# Interface edits in a minibinder against cyclic pyranopterin monophosphate synthase

The target is cyclic pyranopterin monophosphate synthase.

Target sequence: MLTHIDTNGNAQMVDITEKNITQRLALATGLINMKYETLSLIQSQGHKKGDVLTVAKIAGIQAAKNTSNLIPLCHPISITGIEINFIIDMSASSITCTAKVECAGQTGVEMEALAAVSICLLTIYDMCKAVDRGMCISEIKLLEKSGGKAGDWMAR

Starting binder sequence: SNDENNSEFTDEQLIMISDVFDELKKEVSPDASEEEVFELAKKKLRERGLKMTKGQTRMLRKVLKYFYDKLIGR

The predicted pose of the binder on its target:
Amino acid sequence: MLTHIDTNGNAQMVDITEKNITQRLALATGLINMKYETLSLIQSQGHKKGDVLTVAKIAGIQAAKNTSNLIPLCHPISITGIEINFIIDMSASSITCTAKVECAGQTGVEMEALAAVSICLLTIYDMCKAVDRGMCISEIKLLEKSGGKAGDWMAR
Amino acid sequence: SNDENNSEFTDEQLIMISDVFDELKKEVSPDASEEEVFELAKKKLRERGLKMTKGQTRMLRKVLKYFYDKLIGR
């Protein structure tokens, strides 16, 4: 409930319990393991559903934008920046996804970054499941956040 | 860069593509063909100021096919 009280000549008082609008950043990561042959297909761009990683990036961006529809207590936010990168490791037969999400707002974007990574990896699974149903998504976690009253945080 | 075979999009361009796909979800008839949706996507991106290379245009078609299959029908 927002209340506006002016007792002495029209000075406006804003509810000071609201959080300040600040620059907010979160970085998340996750991993998908697969057969070597599946990873080779992704890297060669031979997969018939188009470039798997480009499709996954767009899906991750959409997930970050729609996190409030997925996580009940998350408020809608306007994302001002998002960067999604993939690191392919042929020796471990894996792809690492990182998502960095930025906004100017009153709440952090940790869930948006985590949702972006999660949906990127699920999209890779969805596109490749016909040739590799055994892919394993793991290690979805927050790496870093900054901004806001609680300050900065980094994973050990 | 200026290479017409470049098929990569910047992060800002990917966000723009995501926004266009949100609009397409709302506007496209279930009866629309893949080609109609692709031409509309190109038009909406051009209206937002994105001038695509030939490589980027081919990539957009590949990406859109995936989302078209999920958007219109199965």

Every binding outcome here is calculated from a predicted structure, so neither structures nor outcomes are measured.

Step 1. The starting binder, which is the first reference, receives alanine in place of Ser18 and methionine in place of Asp22, both in helix 1. Both old residues make polar contacts with target Gln62 and Lys65, and Ser18 also rests on target Ile61. Computed binding goes up sharply, and this design becomes the reference. Ala18 keeps the contact with target Ile61 and a backbone hydrogen bond to target Gln62, against which Met22 now lies. This stretch of target helix appears to suit nonpolar partners, although neither edit can be credited alone.

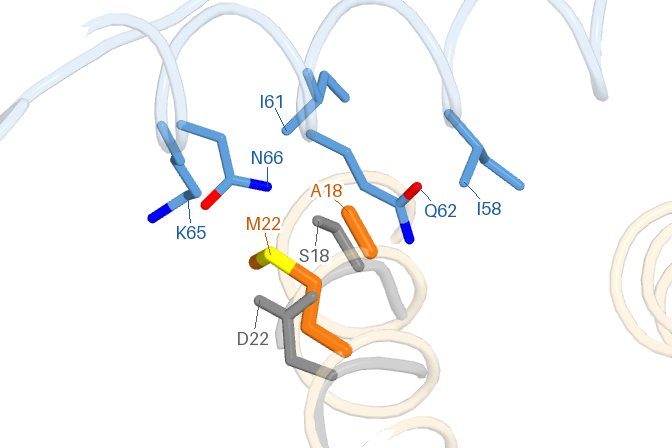
Alanine in place of Ser18 and methionine in place of Asp22, with old side chains gray, new ones orange, and target Ile61, Gln62 and Lys65 among the residues in blue. In every panel, a dashed line is a polar contact in that particular model; the discussion ignores those that don't recur across predictions.

Step 2. The edits are methionine in place of Phe21, which grazes target Ile58 and Gln62, and tyrosine in place of Met59, which meets target Asp51 from helix 3. The pair is strongly disfavored by the calculation. Tyr59 hydrogen-bonds to target Thr54 and the backbone of target Lys49, but binder positions 17 and 21 both lose target Ile58. The added polar contacts may not repay that loss of hydrophobic cover.

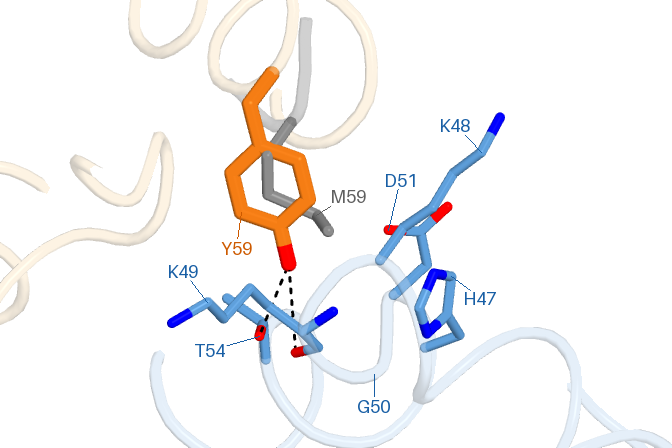
Tyrosine in place of Met59, beside target Lys49, Asp51 and Thr54.

Step 3. Helix 3 takes proline in place of the binder's own Lys65, which has no lasting target contact. The edit is predicted to strengthen binding and is carried forward. Pro65 also stays off the target. Binder Ile15 regains a contact with target Ile82 lost in step 1, while binder Ala18 and Lys70 lose polar links to target Gln62 and Asp126, respectively. Proline may adjust the helix, but the contacts offer no clear explanation.

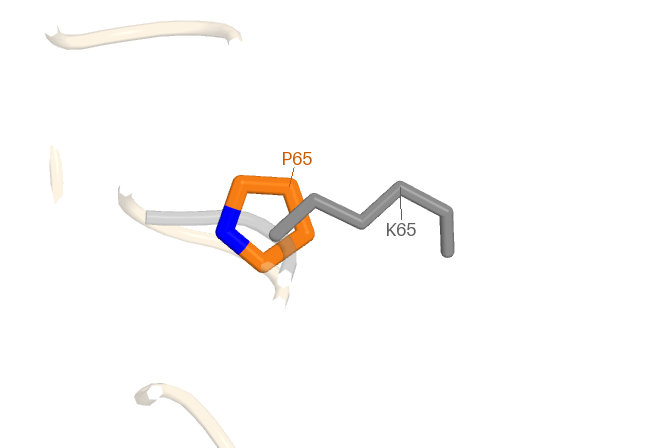
Proline in place of binder Lys65, with no target residue near enough to show.

Step 4. This step puts asparagine in place of Asp11, glutamate in place of Lys25 and phenylalanine in place of Leu50. Only Asp11, in helix 1, steadily touches the target, lying against the like-charged target Glu83. The design scores above the reference and replaces it. Asn11 stays against that glutamate and hydrogen-bonds to the backbone of target Ile82, while binder Phe9 reaches target Thr54. Relief of charge repulsion is a plausible cause, though the other two edits could act from outside the interface.

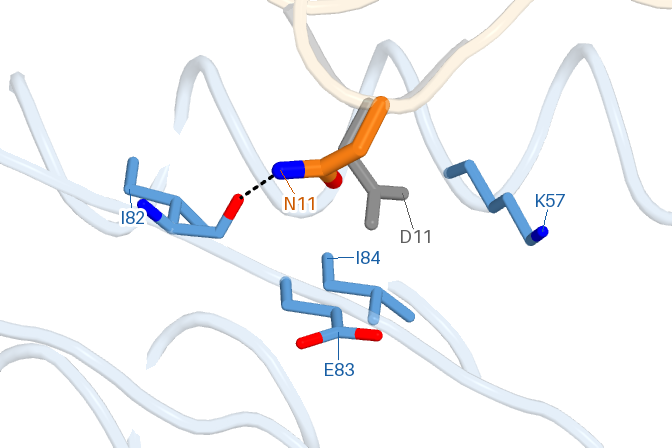
Asparagine in place of Asp11, near target Ile82, Glu83 and Ile84.

Step 5. The edit is aspartate in place of Ile15, a helix 1 residue resting on target Ile61 and Ile82. Computed binding is essentially unchanged, and the reference stands. Asp15 retains target Ile82 and forms a salt bridge with target Lys65, while the hydrogen bond from binder Asn11 moves to the backbone of target Ile84. The ion pair may offset the lost hydrophobic contact.

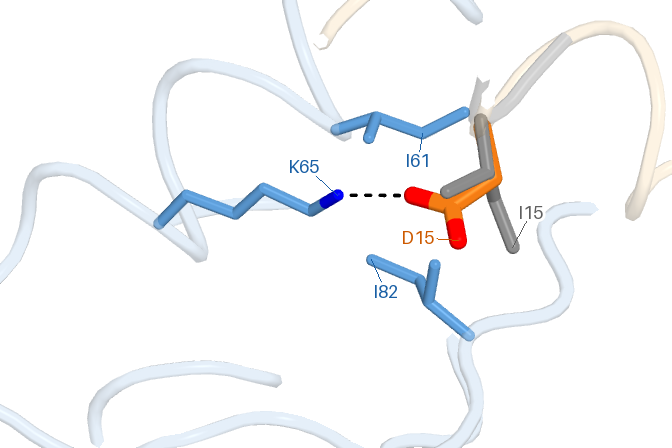
Aspartate in place of Ile15, with target Ile61, Lys65 and Ile82.

Step 6. Helix 1 receives tryptophan in place of Leu14, which lies against target Lys57 and Ile58. The edit is predicted to destabilize the complex. Trp14 keeps both partners and adds target Thr54, which binder Phe9 loses. The large indole probably competes for surface that the binder already covers.

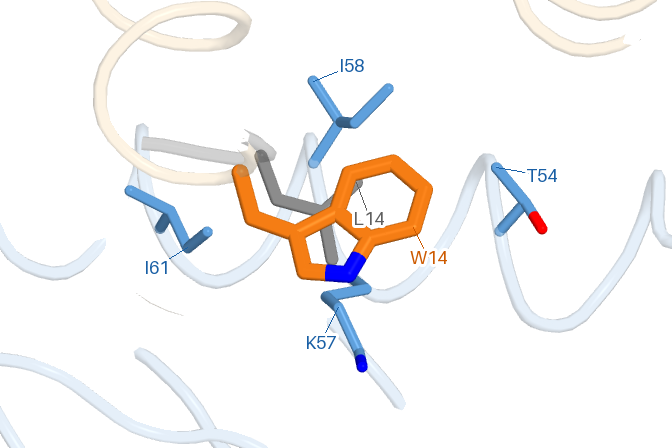
Tryptophan in place of Leu14, beside target Thr54, Lys57 and Ile58.

Step 7. The edits are tyrosine in place of both Ala18 and Phe21, and alanine in place of Val63. Ala18 touches target Ile61, Phe21 touches target Ile58, and Val63 meets target Thr54 and Val55 from helix 3. The design scores far below the reference. It cannot be placed reliably on the target, so its contacts are unknown. Crowding at binder position 18 is one possible cause.

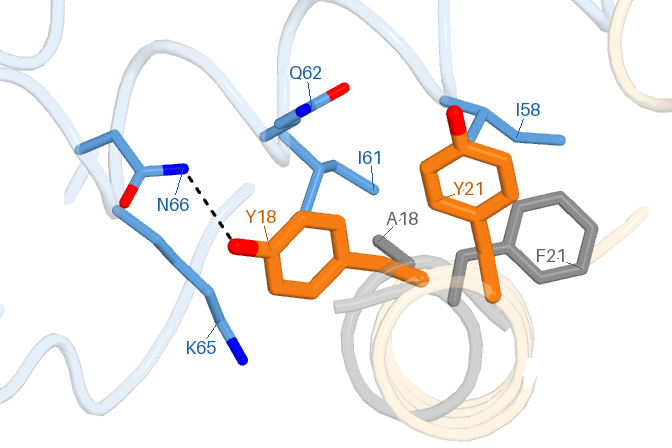
Tyrosine in place of Ala18 and of Phe21, with target Ile58, Ile61 and Gln62.

Step 8. The binder takes threonine in place of Ala18, which sits on target Ile61, and glutamine in place of Asp19, which forms a salt bridge with target Lys65. Computed binding goes down. Thr18 contacts target Ile61 and Gln62, while Gln19 only brushes the lysine. The missing charge pair, a branched side chain in a tight space, or both could be responsible.

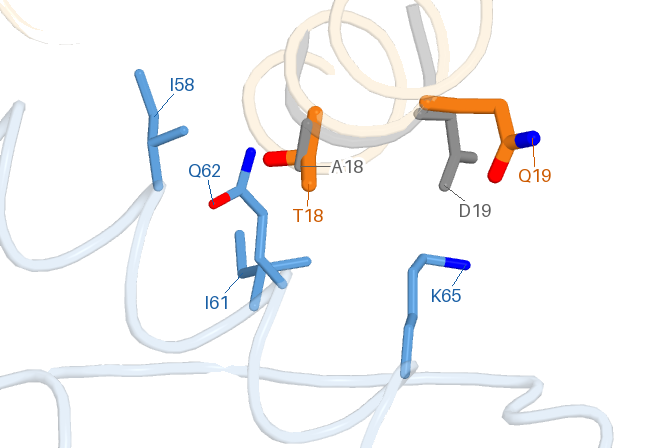
Threonine in place of Ala18 and glutamine in place of Asp19, near target Ile61, Gln62 and Lys65.

Step 9. This step places isoleucine in place of Leu14 and valine in place of Ile15. Together the old residues cover target Lys57, Ile58, Ile61 and Ile82. The design scores about level with the reference and is not adopted. Ile14 exchanges target Ile58 for target Ile61, and the shorter Val15 makes only glancing contacts. These positions seem to tolerate modest changes in aliphatic shape.

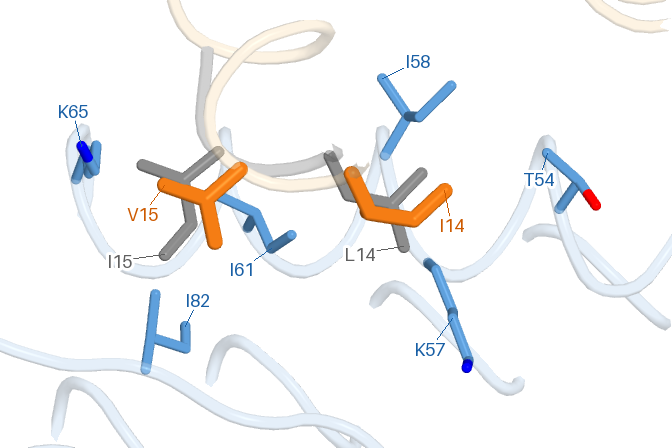
Isoleucine in place of Leu14 and valine in place of Ile15, with target Lys57, Ile58, Ile61 and Ile82.

Step 10. The edits are tyrosine in place of Phe9, glycine in place of Ile17 and asparagine in place of Phe21. Phe9 reaches target Thr54 from a loop, and the other two share target Ile58. The combination is predicted to weaken binding greatly. The binder shifts, with Tyr9 keeping its partner, Gly17 scarcely reaching the isoleucine and Asn21 hydrogen-bonding to target Gln62. Uncovering target Ile58 is the likely cost, and glycine may also loosen helix 1.

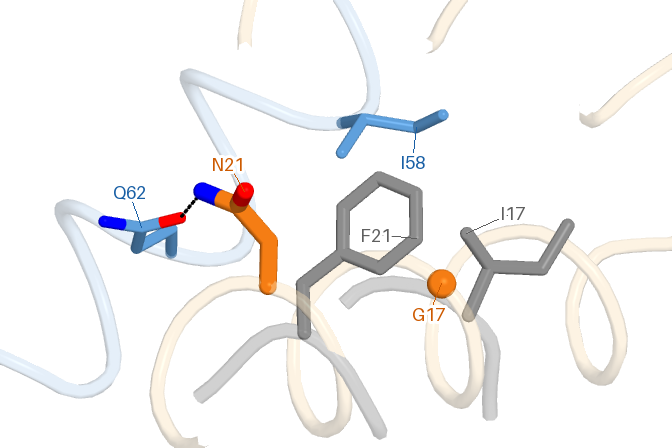
Asparagine in place of Phe21 and glycine in place of Ile17, beside target Ile58 and Gln62.

Step 11. Helix 1 receives leucine in place of Ile17, asparagine in place of Asp19 and tryptophan in place of Phe21. Ile17 and Phe21 lie on target Ile58, and Asp19 pairs with target Lys65. Computed binding goes down steeply. Leu17 hardly meets the isoleucine, Trp21 lies on target Gln62 instead, and Asn19 turns the salt bridge into a hydrogen bond. Binder Phe9 also leaves target Thr54. Hydrophobic character alone seems insufficient to cover target Ile58 without a matching shape.

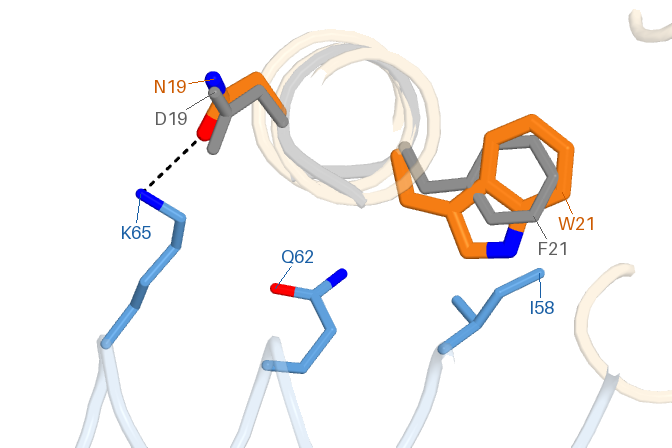
Tryptophan in place of Phe21 and asparagine in place of Asp19, with target Ile58, Gln62 and Lys65.

Step 12. The binder takes phenylalanine in place of Ile17, which touches target Ile58, and serine in place of Met22, which lies along target Gln62 and Lys65. The calculation disfavors the pair. Phe17 holds the same partner, whereas Ser22 offers only a hydrogen bond to the glutamine. Elsewhere, binder Glu4 gains target Ile88 and binder Val63 loses target Thr54. Losing the methionine's nonpolar surface may explain the decline, consistent with step 1.

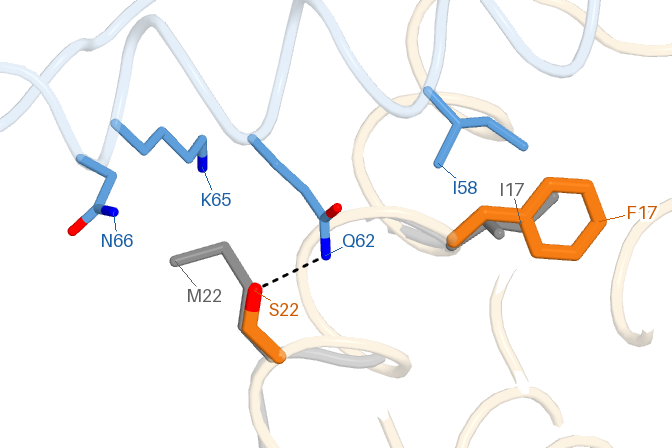
Serine in place of Met22 and phenylalanine in place of Ile17, near target Ile58, Gln62 and Lys65.

Step 13. The edits are glycine in place of Ala18, which touches target Ile61, and phenylalanine in place of Tyr66, a helix 3 residue against target Val55 and Met127. They are predicted to destabilize the complex substantially. Phe66 preserves both contacts, but Gly18 loses the isoleucine. This points to the missing methyl group and glycine's poor helix propensity, although a role for the tyrosine hydroxyl is not excluded.

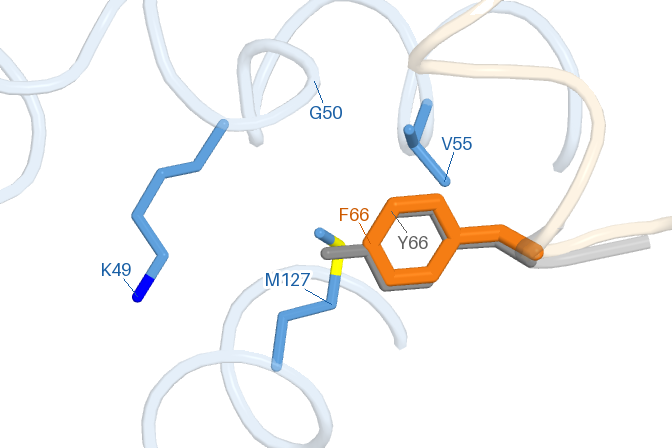
Phenylalanine in place of Tyr66, beside target Val55 and Met127.

Step 14. This step puts leucine in place of Phe21, which rests on target Ile58, and alanine in place of Lys62, which hydrogen-bonds from helix 3 to the backbone of target His47. Computed binding holds roughly steady, and the reference is retained. Leu21 lightly touches target Ile58 and Gln62, and Ala62 skims target Lys49 and Gly50. The hydrogen bond appears dispensable, and leucine may supply just enough nonpolar cover.

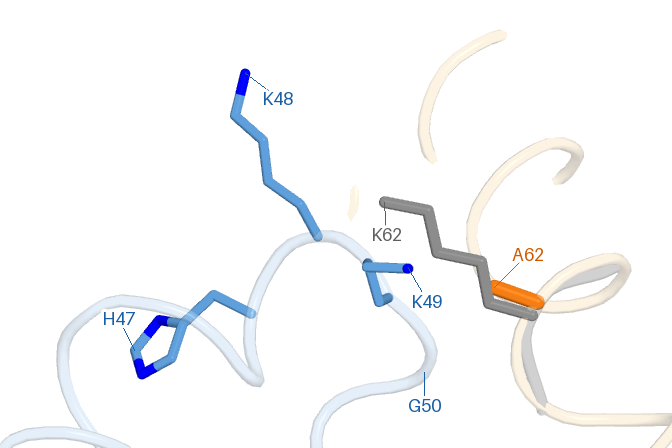
Alanine in place of Lys62, with target His47, Lys49 and Gly50.

Step 15. The binder receives methionine in place of Phe9, which contacts target Thr54, and tyrosine in place of Met22, which contacts target Gln62 and Lys65. The design scores below the reference. Neither new residue settles against the target. The rigid ring may fail to follow the surface as Met22 does, but either lost contact could account for the result.

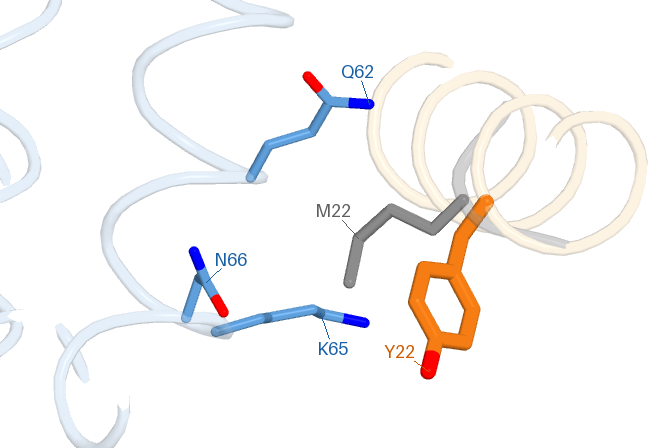
Tyrosine in place of Met22, with target Gln62, Lys65 and Asn66.

Step 16. The edits are histidine in place of Ile17, aspartate in place of Met22 and alanine in place of Phe67. Ile17 meets target Ile58, Met22 meets target Gln62 and Lys65, and Phe67 covers target Val55 and Ile58 from helix 3. The set is heavily disfavored by the calculation. His17 keeps its partner, Asp22 hydrogen-bonds to target Gln62 and Asn66, and Ala67 loses steady contact. Binder Tyr66 gains target Thr123 and Asp126, but these additions apparently cannot replace the lost hydrophobic burial.

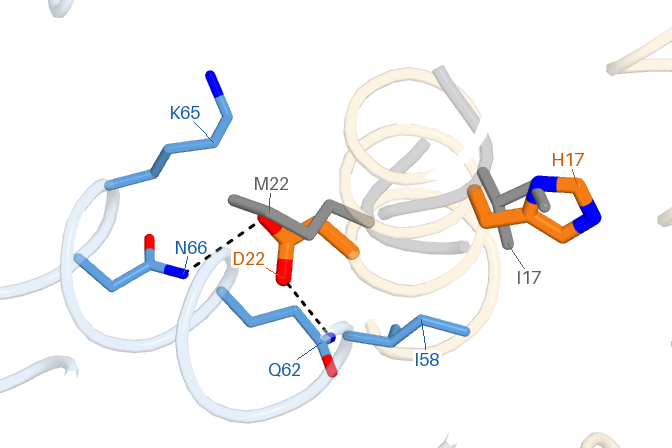
Aspartate in place of Met22 and histidine in place of Ile17, near target Ile58, Gln62 and Asn66.

Step 17. Helix 3 takes leucine in place of Phe67, whose ring spans target Val55 and Ile58. The edit is predicted to weaken binding. Leu67 reaches only the isoleucine, and binder Phe21 loses its own contact there. As a single edit, this suggests that the ring's reach matters, perhaps also for supporting Phe21.

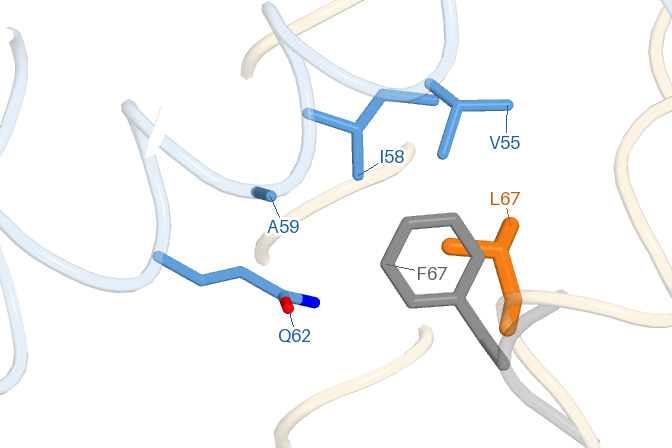
Leucine in place of Phe67, beside target Val55, Ile58 and Ala59.

Step 18. The edit is phenylalanine in place of Ala18, whose methyl group faces target Ile61. Computed binding falls far below that of the reference. The prediction gives no dependable bound arrangement. There is probably no room for a ring where helix 1 meets the target helix, which would also account for step 7.

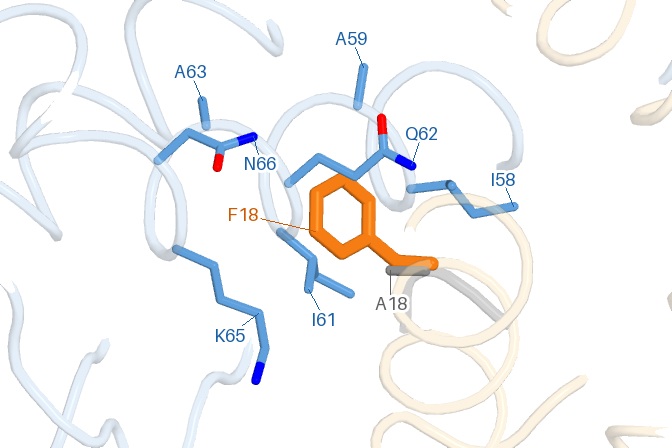
Phenylalanine in place of Ala18, overlaid on the reference pose with target Ile58, Ile61, Gln62 and Lys65.

Step 19. The binder takes phenylalanine in place of Ile15, which touches target Ile61 and Ile82, and threonine in place of Phe21, which touches target Ile58. The design scores below the reference. Phe15 leaves target Ile61 and spreads over target Lys65 and Ile79 through Ile82, while Thr21 hydrogen-bonds to target Gln62. As in step 10, a polar residue at binder position 21 gives up target Ile58, which may outweigh the broader contact of Phe15.

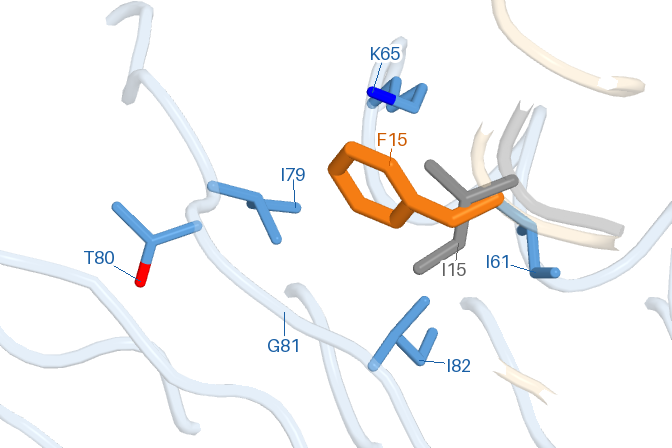
Phenylalanine in place of Ile15, with target Ile61, Lys65 and Ile79 through Ile82.

The best design overall is the reference established in step 4. It carries Asn11, Ala18, Met22, Glu25, Phe50 and Pro65, scores far above the starting binder, and has a confidently predicted interface.

Final binder sequence: SNDENNSEFTNEQLIMIADVFMELEKEVSPDASEEEVFELAKKKLRERGFKMTKGQTRMLRKVLPYFYDKLIGR

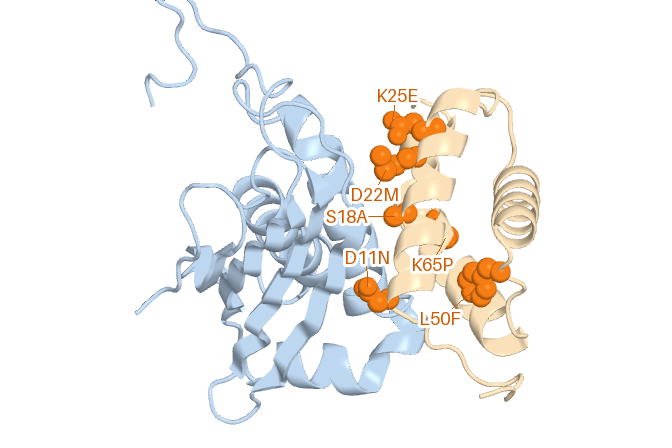
The final complex, with the target pale blue, the binder pale orange and side chains that differ from the start as orange spheres.

The predictions favor a binder whose helices 1 and 3 lay fitted nonpolar side chains over target Val55, Ile58 and Ile61. Single edits give the clearest preferences in the binder: leucine over tryptophan at position 14, alanine over phenylalanine at 18, and phenylalanine over leucine at 67. Combined edits suggest, less firmly, isoleucine at 17, phenylalanine or possibly leucine at 21, and a flexible methionine at 22. Binder Phe9, Met59, Val63 and Tyr66 complete this surface, though none is tested alone.

At the polar margin, the calculation appears to prefer a neutral Asn11 beside target Glu83 and an acidic Asp19 opposite target Lys65. Binder position 15 accepts aspartate, and valine there or alanine at 62 is tolerated within paired edits. The predictions argue against either a ring or glycine at binder position 18, short polar residues at 21 and 22, a smaller side chain at 67, and generally against trading cover of target Ile58 for extra hydrogen bonds.